User: The bacterial UPF0235 protein DD641_09255 ends in a valine, which offers both a greasy side chain and an exposed stretch of backbone. How does a nanobody fit around it?

The target sequence is: MKKSDSSRSSKYPFLSSTEHGIILKLYIQPAASKNEIAGMHGGRLKIKLISLPVEGAANKLLIEFLAKTLDIKKRVITILHGMKAREKSVKIEGVSAEHLGDKLKNLLSV

The starting nanobody is: DVQLQASGGGSVQAGGSLRLSCVASQNISDVPGVGWYRQVPGSQRERVALIVLGVPEYAGSVEGRFTISRDNAKNSIYLQMNNLKPEDSAVYYCRAKRGTIYWGQGTQVTVSS

Backbone model:
């Protein structure tokens, strides 16, 4: 059994490591009053978006929100699954799970 | 506006235990980050323990001795403090952020050797 304790995905159920980055598991609540990280939903990171329920607009806004909030380039963010669903999986390249987890902690705790 | 009420402070001998409670005036279940901070006179408030997106994190000086928890049904945040040391003496504040930062009133913890 591999030793993969709290240094990676086990700290946050929505965040797992890949060979070249991470995967975020998200739950999207559209038509919100503002864009924000709003806690957890079923082990997924809950994100409220102000987008209308037009699929392309919500996905574009999601990528823009993640890039700005996490201070990363849009080009390293890819929606892998759930293009048409509230439950989405997003790949982010060039970042470790530990580093991203630390960013989220600092962003949300101060 | 969210009102936070902290309680459970007191005096205890080194090695003892205390449990702090913080009750919110309204539902905080969608607040992604809550925590406990402490302050000694003349210093800035320092972070003691957080729950961020369901994951607890601790200052190194309290890890293994303190446990943070939240009970969303009771709109409450707790800090169980075990094996207390004199350097843990401070006023303890609970905190929640929902766009605005909300602080509880402090509760004094005094640990005597």
């Amino acid at each position: 059994m591999k030793k993969s304790d709290s240094s990676r995905s086990s700290k946050y159920p929505f965040l797992s490591s890949t060979e070249h980055g991470i995967i975020l598991k998200l739950y999207i609540q559209p038509a919100a009053s503002k864009n924000e990280i709003a806690g957890m939903h079923g082990g997924r990171l809950k994100i409220k978006l102000i987008s209308l329920p037009v699929e392309g607009a919500a996905n574009k806004l999601l990528i823009e929100f993640l890039a700005k909030t996490l201070d990363i380039k849009k080009r390293v963010i890819t929606i892998l699954h759930g293009m048409k669903a509230r439950e989405k999986s997003v790949k982010i390249e060039g970042v470790s799970a530990e580093h991203l987890g630390d960013k989220l902690k600092n962003l949300l705790s101060v | 506006d969210v009102q936070l009420q902290a309680s459970g402070g007191g005096s205890v001998q080194a090695g003892g235990s205390l449990r702090l409670s913080c009750v919110a005036s309204q539902n905080i279940s969608d607040v992604p980050g809550v925590g406990w901070y402490r302050q000694v006179p003349g210093s800035q408030r320092e972070r003691v323990a957080l729950i961020v997106l369901g994951v607890p994190e601790y200052a190194g000086s309290v890890e293994g001795r303190f446990t943070i928890s939240r009970d969303n049904a009771k709109n409450s945040i707790y800090l169980q403090m075990n094996n207390l040391k004199p350097e843990d003496s401070a006023v303890y504040y609970c905190r929640a952020k929902r766009g605005t930062i909300y602080w509880g009133q402090g509760t004094q913890v005094t640990v005597s050797s």

Reply: All structures and binding effects here are computed, with no experiment behind them. Numbering runs sequentially along each chain, without an antibody scheme.

That valine is target V110, held by binder R95 in CDR3, while framework Y37 hydrogen-bonds to the backbone of target S109. In CDR2, L53 sits in a largely hydrophobic patch, flanked by V52 and V55. Each mutant is built on the current lead, initially this nanobody, and compared with it.

User: Binder G33 in CDR1 grazes target L108, and E57 in CDR2 rests against target K105. Characterise the binding outcome of G33R with E57K.

Reply: Predicted binding is impaired, and no reliable pose emerges. Lysine facing target K105 could be repelled, or arginine could crowd position 33; the pair leaves this open.

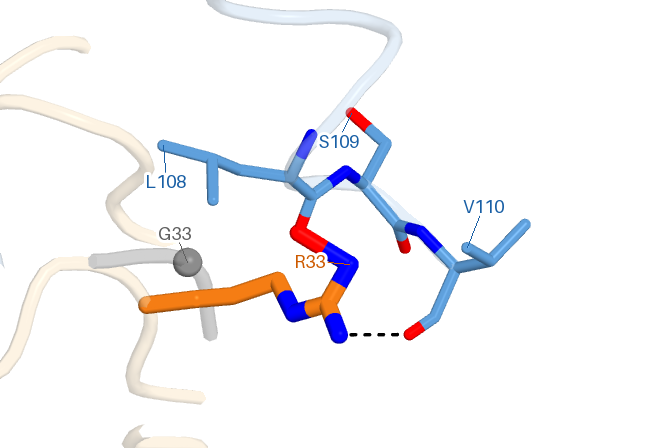
G33R near target L108, S109 and V110, with the old side chain gray, the new one orange and target residues blue. The close-ups each come from a single predicted structure, whose polar contacts are dashed; the text goes by what most predictions agree on, which may be fewer bonds.

User: Binder L53 contacts target Y12, F14, G39, M40, L45, L104 and L108. Does L53D improve complementarity?

Reply: No, modelled binding worsens, with no dependable placement. Burying a carboxylate among these mostly nonpolar residues probably costs its hydration and offers little in return.

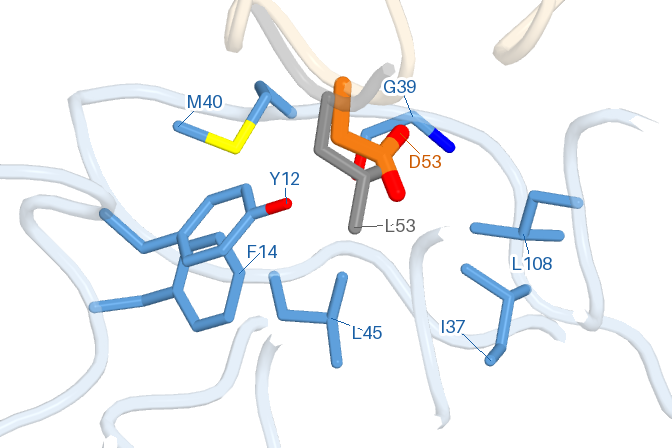
L53D laid onto the earlier design's pose, among target Y12, F14, I37, G39, M40, L45 and L108.

User: Binder G33 brushes target L108, while R95 lies against target V110 and hydrogen-bonds to its backbone. Gain, loss or no change from G33Y with R95W?

Reply: A predicted loss, leaving the pose uncertain. Two large rings may be more than this area can hold, though neither can be blamed individually.

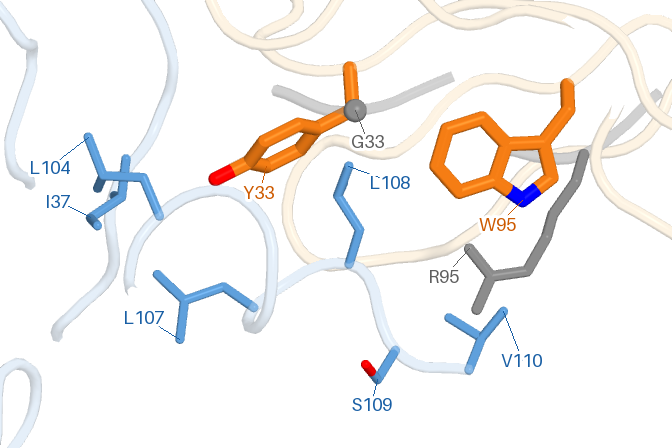
G33Y and R95W with target I37, L104, L107, L108, S109 and V110.

User: Binder I101 in CDR3 only skims target V110, as G33 does target L108. If we make G33D and I101Y, do we lose affinity?

Reply: Yes, predicted affinity falls. The complex is poorly defined, so contacts cannot tell us whether the charge or the ring is responsible.

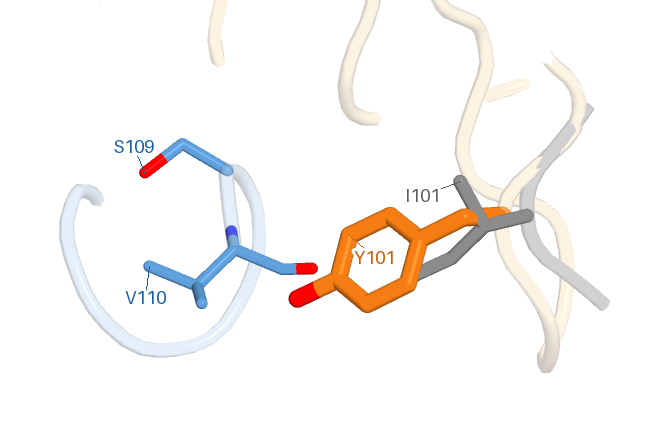
I101Y laid onto the earlier design's pose, beside target S109 and V110.

User: Binder V52 nestles against target K105 and L108, and I101 just reaches target V110. Is V52Y with I101P deleterious?

Reply: Yes, it is predicted to be, and no trustworthy pose appears. Tyrosine may be too large beside the target helix, or proline may distort CDR3.

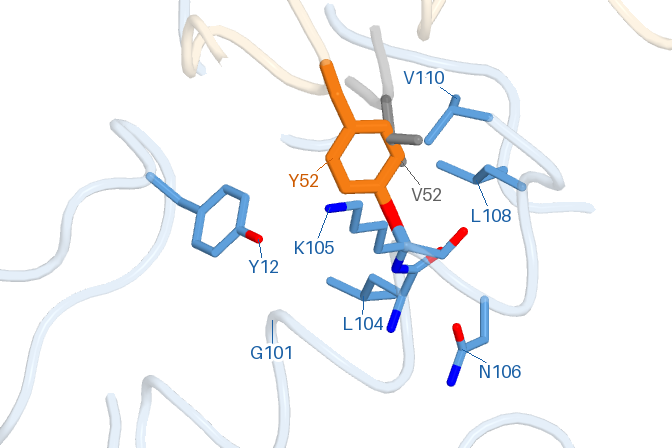
V52Y with target Y12, G101, L104, K105, N106, L108 and V110.

User: Characterise the outcome of G33F alone, replacing the glycine that grazes target L108.

Reply: Computed binding is impaired, without a settled pose. This isolates position 33 and suggests that a bulky side chain fits poorly there, even a hydrophobic one.

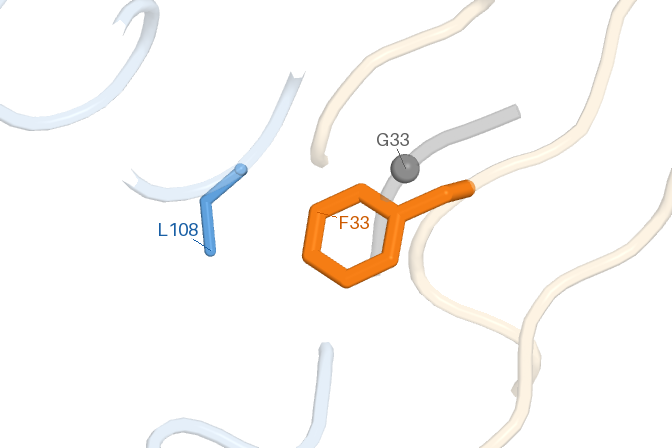
G33F beside target L108.

User: Binder P32 in CDR1 lightly touches target I37, G39 and L108, and L50 in CDR2 leans on target S109. Does P32Y with L50I improve the fit?

Reply: No, binding is expected to worsen, and the nanobody finds no clear placement. Either the added ring or isoleucine's branching near the backbone could disturb packing.

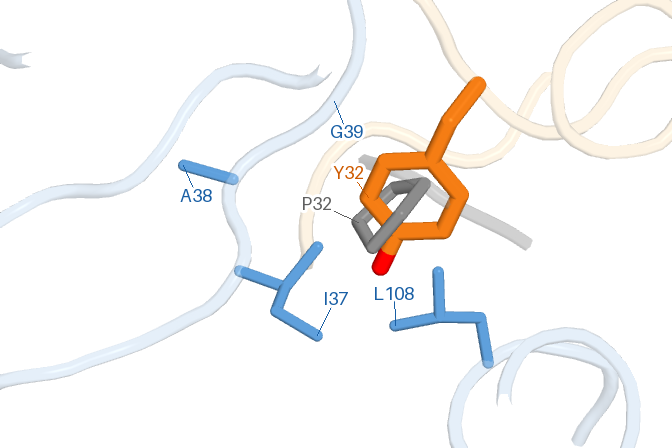
P32Y with target I37, A38, G39 and L108.

User: Binder L53 fills the patch around target Y12, F14, M40, L45 and L108. Gain, loss or no change from L53V?

Reply: Essentially no predicted change. Valine reaches only target F14, G39 and L45, but the pose shifts, and binder R95 and K97 gain hydrogen bonds to the backbones of target L108 and L107, respectively. These may offset the lost packing. The lead keeps leucine.

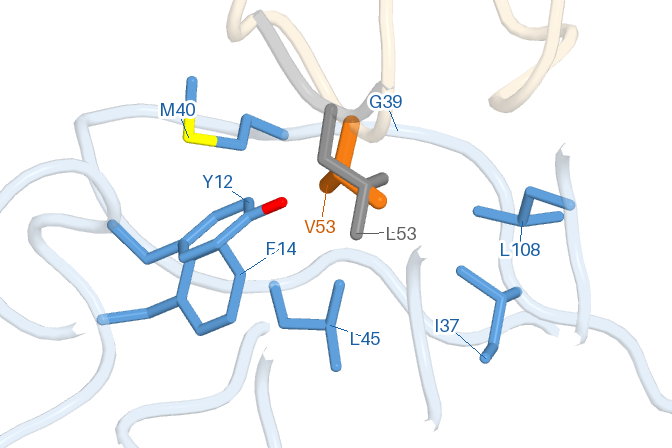
L53V with target Y12, F14, I37, G39, M40, L45 and L108.

User: If we make P32Y alone, giving up proline's light touch on target I37, G39 and L108, do we lose affinity?

Reply: No, predicted affinity is roughly kept. Tyrosine hydrogen-bonds to the backbone of target I37 and packs against A38, G39, L108 and V110. The pose moves, however, and binder L53 loses target G39 and L45, so gains and losses may cancel. The earlier setback therefore points to L50I or the combination. Proline stays.

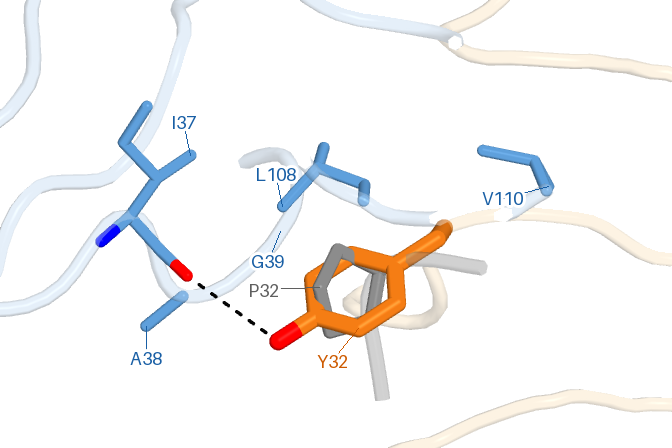
P32Y beside target I37, A38, G39, L108 and V110.

User: Binder D30 in CDR1 makes only glancing contact with target A38 and G39. Is D30S deleterious?

Reply: No, it is about neutral in the prediction. Serine brushes the same residues plus target M40, suggesting that position 30 contributes little in this pose. The mutation is not adopted.

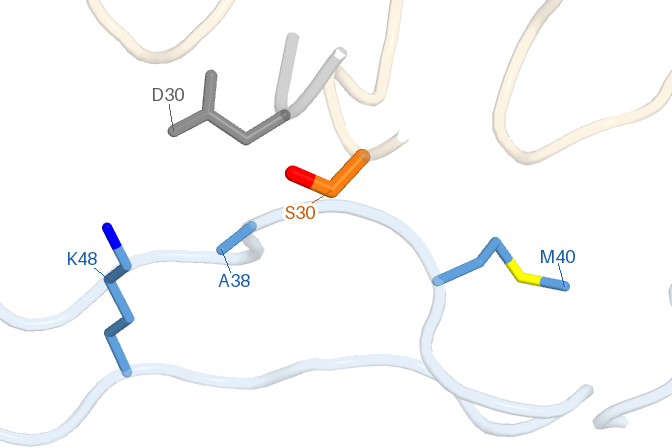
D30S near target A38, M40 and K48.

User: Binder G35 in CDR1 has no consistent target contact, and K97 in CDR3 grazes target V110. Characterise the outcome of G35H with K97R.

Reply: Predicted binding improves, and this mutant becomes the current lead. H35 packs against target S109, and R97 against target V110. As the pose shifts, binder D30 settles onto target A38 and framework R47 hydrogen-bonds to the backbone of target S109, while binder V52 leaves target K105. A closer hold on the target's tail is a plausible reason, though the credit belongs to the pair.

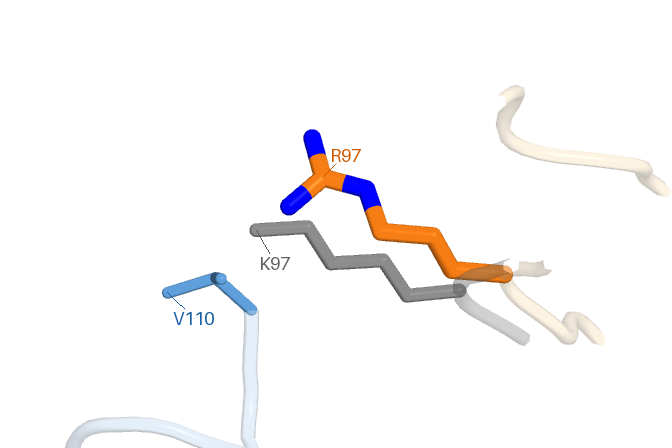
K97R beside target V110.

User: Binder D30 now rests on target A38 and forms a salt bridge with target K48, while R97 contacts target V110. Does D30T with R97A improve complementarity?

Reply: No, modelled binding is far worse, with no credible pose. Losing a charge pair and the packing on the terminal valine together probably loosens both loops.

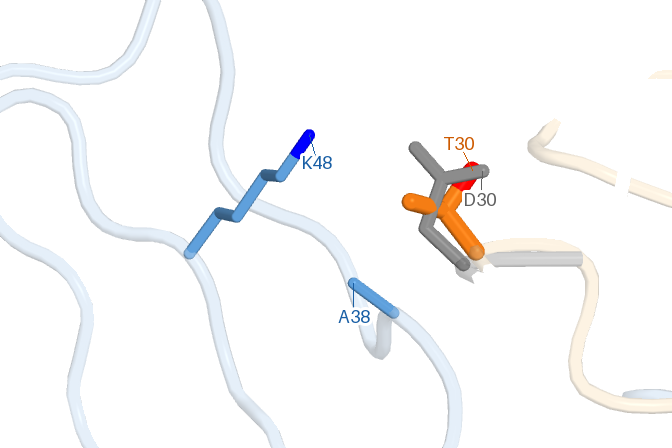
D30T near target A38 and K48.

User: Binder R95 hydrogen-bonds to the backbone of target V110. Gain, loss or no change from R95L?

Reply: A predicted gain, and the current lead takes it on. Leucine packs against target V110, while binder H35 and Y37 gain hydrogen bonds to that residue's backbone. H35 also packs on it, although binder R47 loses its bond to target S109. Leucine seems to suit the valine's side chain while letting neighbours satisfy its polar atoms.

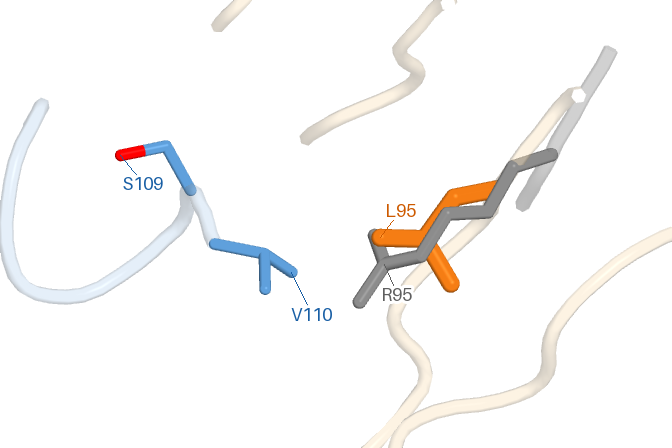
R95L beside target S109 and V110.

User: Binder D30 touches target A38 and pairs with K48, but also lies near the target's negative E36. Binder I101 packs against target V110. If we make D30G and I101L, do we lose affinity?

Reply: Yes, predicted affinity falls sharply. L101 still contacts target V110, whereas G30 merely skims target A38 and G39. The missing salt bridge is the likelier cause, perhaps with added loop flexibility, but the mutations are not separated.

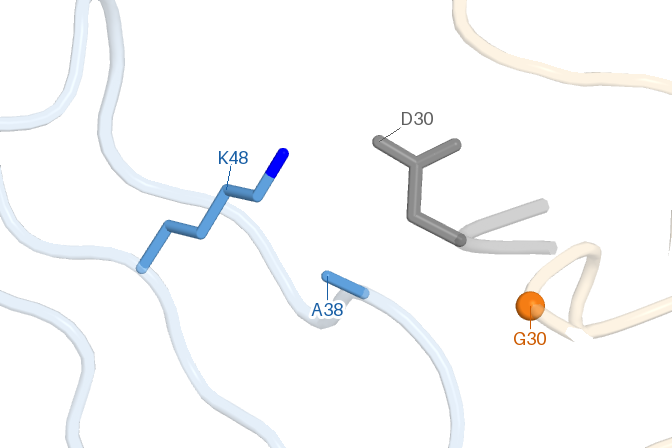
D30G near target A38 and K48.

User: Binder S29 in CDR1 has no lasting contact with the target. Is S29H deleterious?

Reply: Yes, according to the prediction. Histidine brushes target A38 and M40, and binder D30 gains a salt bridge with target K46. These contacts do not explain the decline.

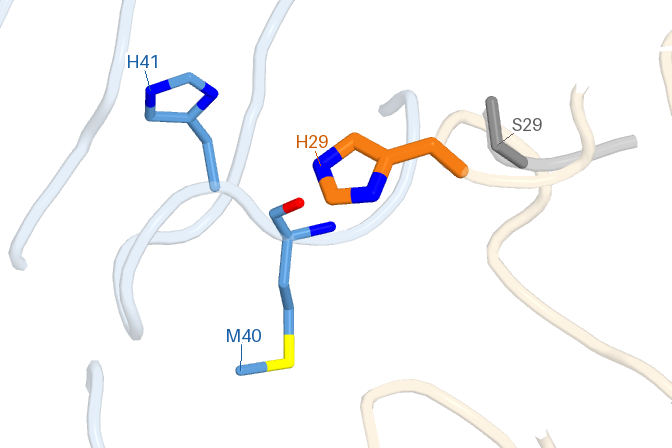
S29H near target M40 and H41.

User: Binder G33 still grazes target L108, and R97 packs against target V110 while hydrogen-bonding to the backbone of target L107. Characterise the outcome of G33A with R97K.

Reply: Computed binding improves, so both enter the current lead, returning position 97 to lysine. A33 lightly touches target L108 and S109. K97 keeps the packing on target V110 without the hydrogen bond, and binder V52 loses contact with target S109. The contacts offer no clear explanation. A methyl group may steady CDR1 and fit where larger groups do not, but its effect is not isolated.

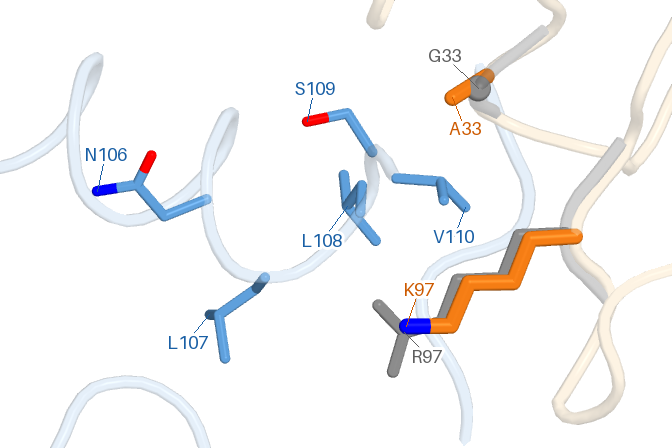
G33A and R97K with target N106, L107, L108, S109 and V110.

User: Binder S29 now skims target A38, and Y58 in CDR2 makes no regular contact. Does S29R with Y58R improve complementarity?

Reply: No, predicted binding is about the same. R58 stays off the target, and R29 approaches the like charge of target K46. Binder R98 pairs with target E36 but also nears K48, and binder V52 loses target L108. These effects may balance out, and neither mutation is kept.

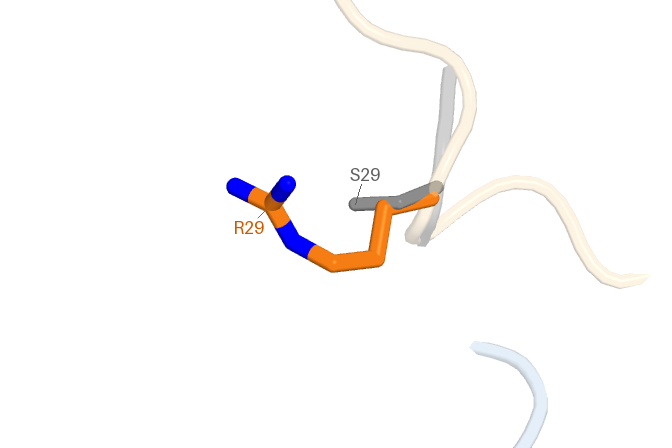
S29R, with no target residue close enough to be drawn.

User: Binder D30 sits against target A38 and K48, salt-bridging the latter near E36, and L50 only brushes target S109. Gain, loss or no change from D30K with L50K?

Reply: A large predicted loss, with no well-defined pose. K30 would face target K48 with a like charge, and K50 might bury a charge beside the target's tail. Either could contribute.

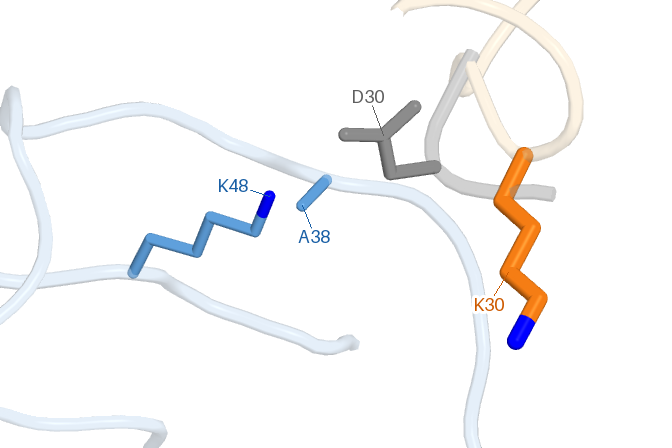
D30K near target A38 and K48.

User: Binder D30 has that same salt bridge to target K48, and V52 packs against target K105 and L108. If we make D30N and V52W, do we lose affinity?

Reply: Yes, predicted affinity drops steeply, and the pose is unresolved. Asparagine keeps aspartate's shape without its charge, while tryptophan may crowd the target helix. Their shares of the loss are unknown.

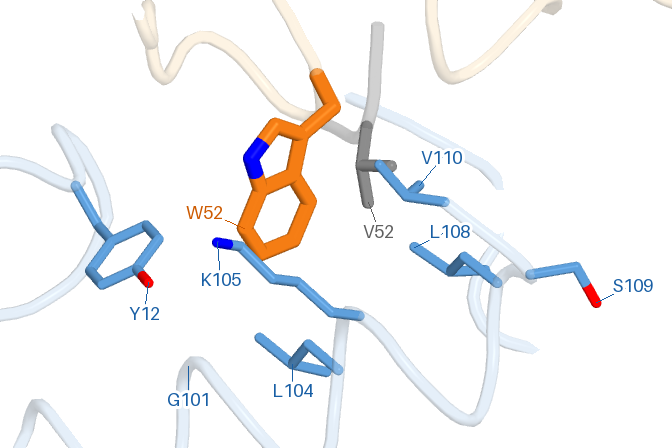
V52W with target Y12, G101, L104, K105, L108, S109 and V110.

User: Which design comes out best overall?

Reply: The current lead, carrying G33A, G35H and R95L. It is predicted to bind far better than the starting nanobody, with a confidently modelled interface.

Its sequence is: DVQLQASGGGSVQAGGSLRLSCVASQNISDVPAVHWYRQVPGSQRERVALIVLGVPEYAGSVEGRFTISRDNAKNSIYLQMNNLKPEDSAVYYCLAKRGTIYWGQGTQVTVSS

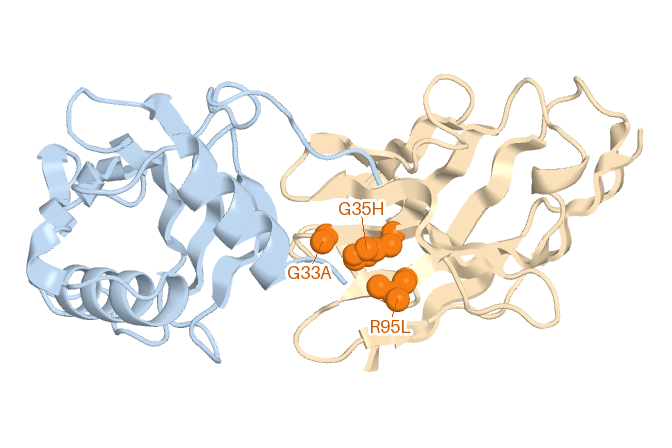
The whole final complex, with the target pale blue, the binder pale orange and side chains that differ from the start as orange spheres.

User: What does this target want from a binder?

Reply: The predictions favor enclosing target V110. Binder L95, K97, I101 and H35 pack around it, while H35, Y37 and R47 hydrogen-bond to its backbone. Leucine does better than arginine at 95.

They also favor a hydrophobic side chain at binder 53, in the patch around target Y12, F14, M40, L45, L104 and L108. Leucine fills it and valine is tolerated, but aspartate is not. Alongside, binder V52 covers target K105 and L108, P32 meets target L108, and V55 contacts target K11 and Y12.

Acidic residues suit the nearby lysines, with binder D30 pairing with target K48 and E57 with target K105. Once the D30 bridge forms, every mutant lacking it is predicted to bind far worse, although each carries a second mutation.

The predictions favor keeping binder 33 small and avoiding histidine at 29. With less certainty, because they appear only in paired mutations, they also argue against large rings at 52, replacing L50, and positive charges at 30 or 57.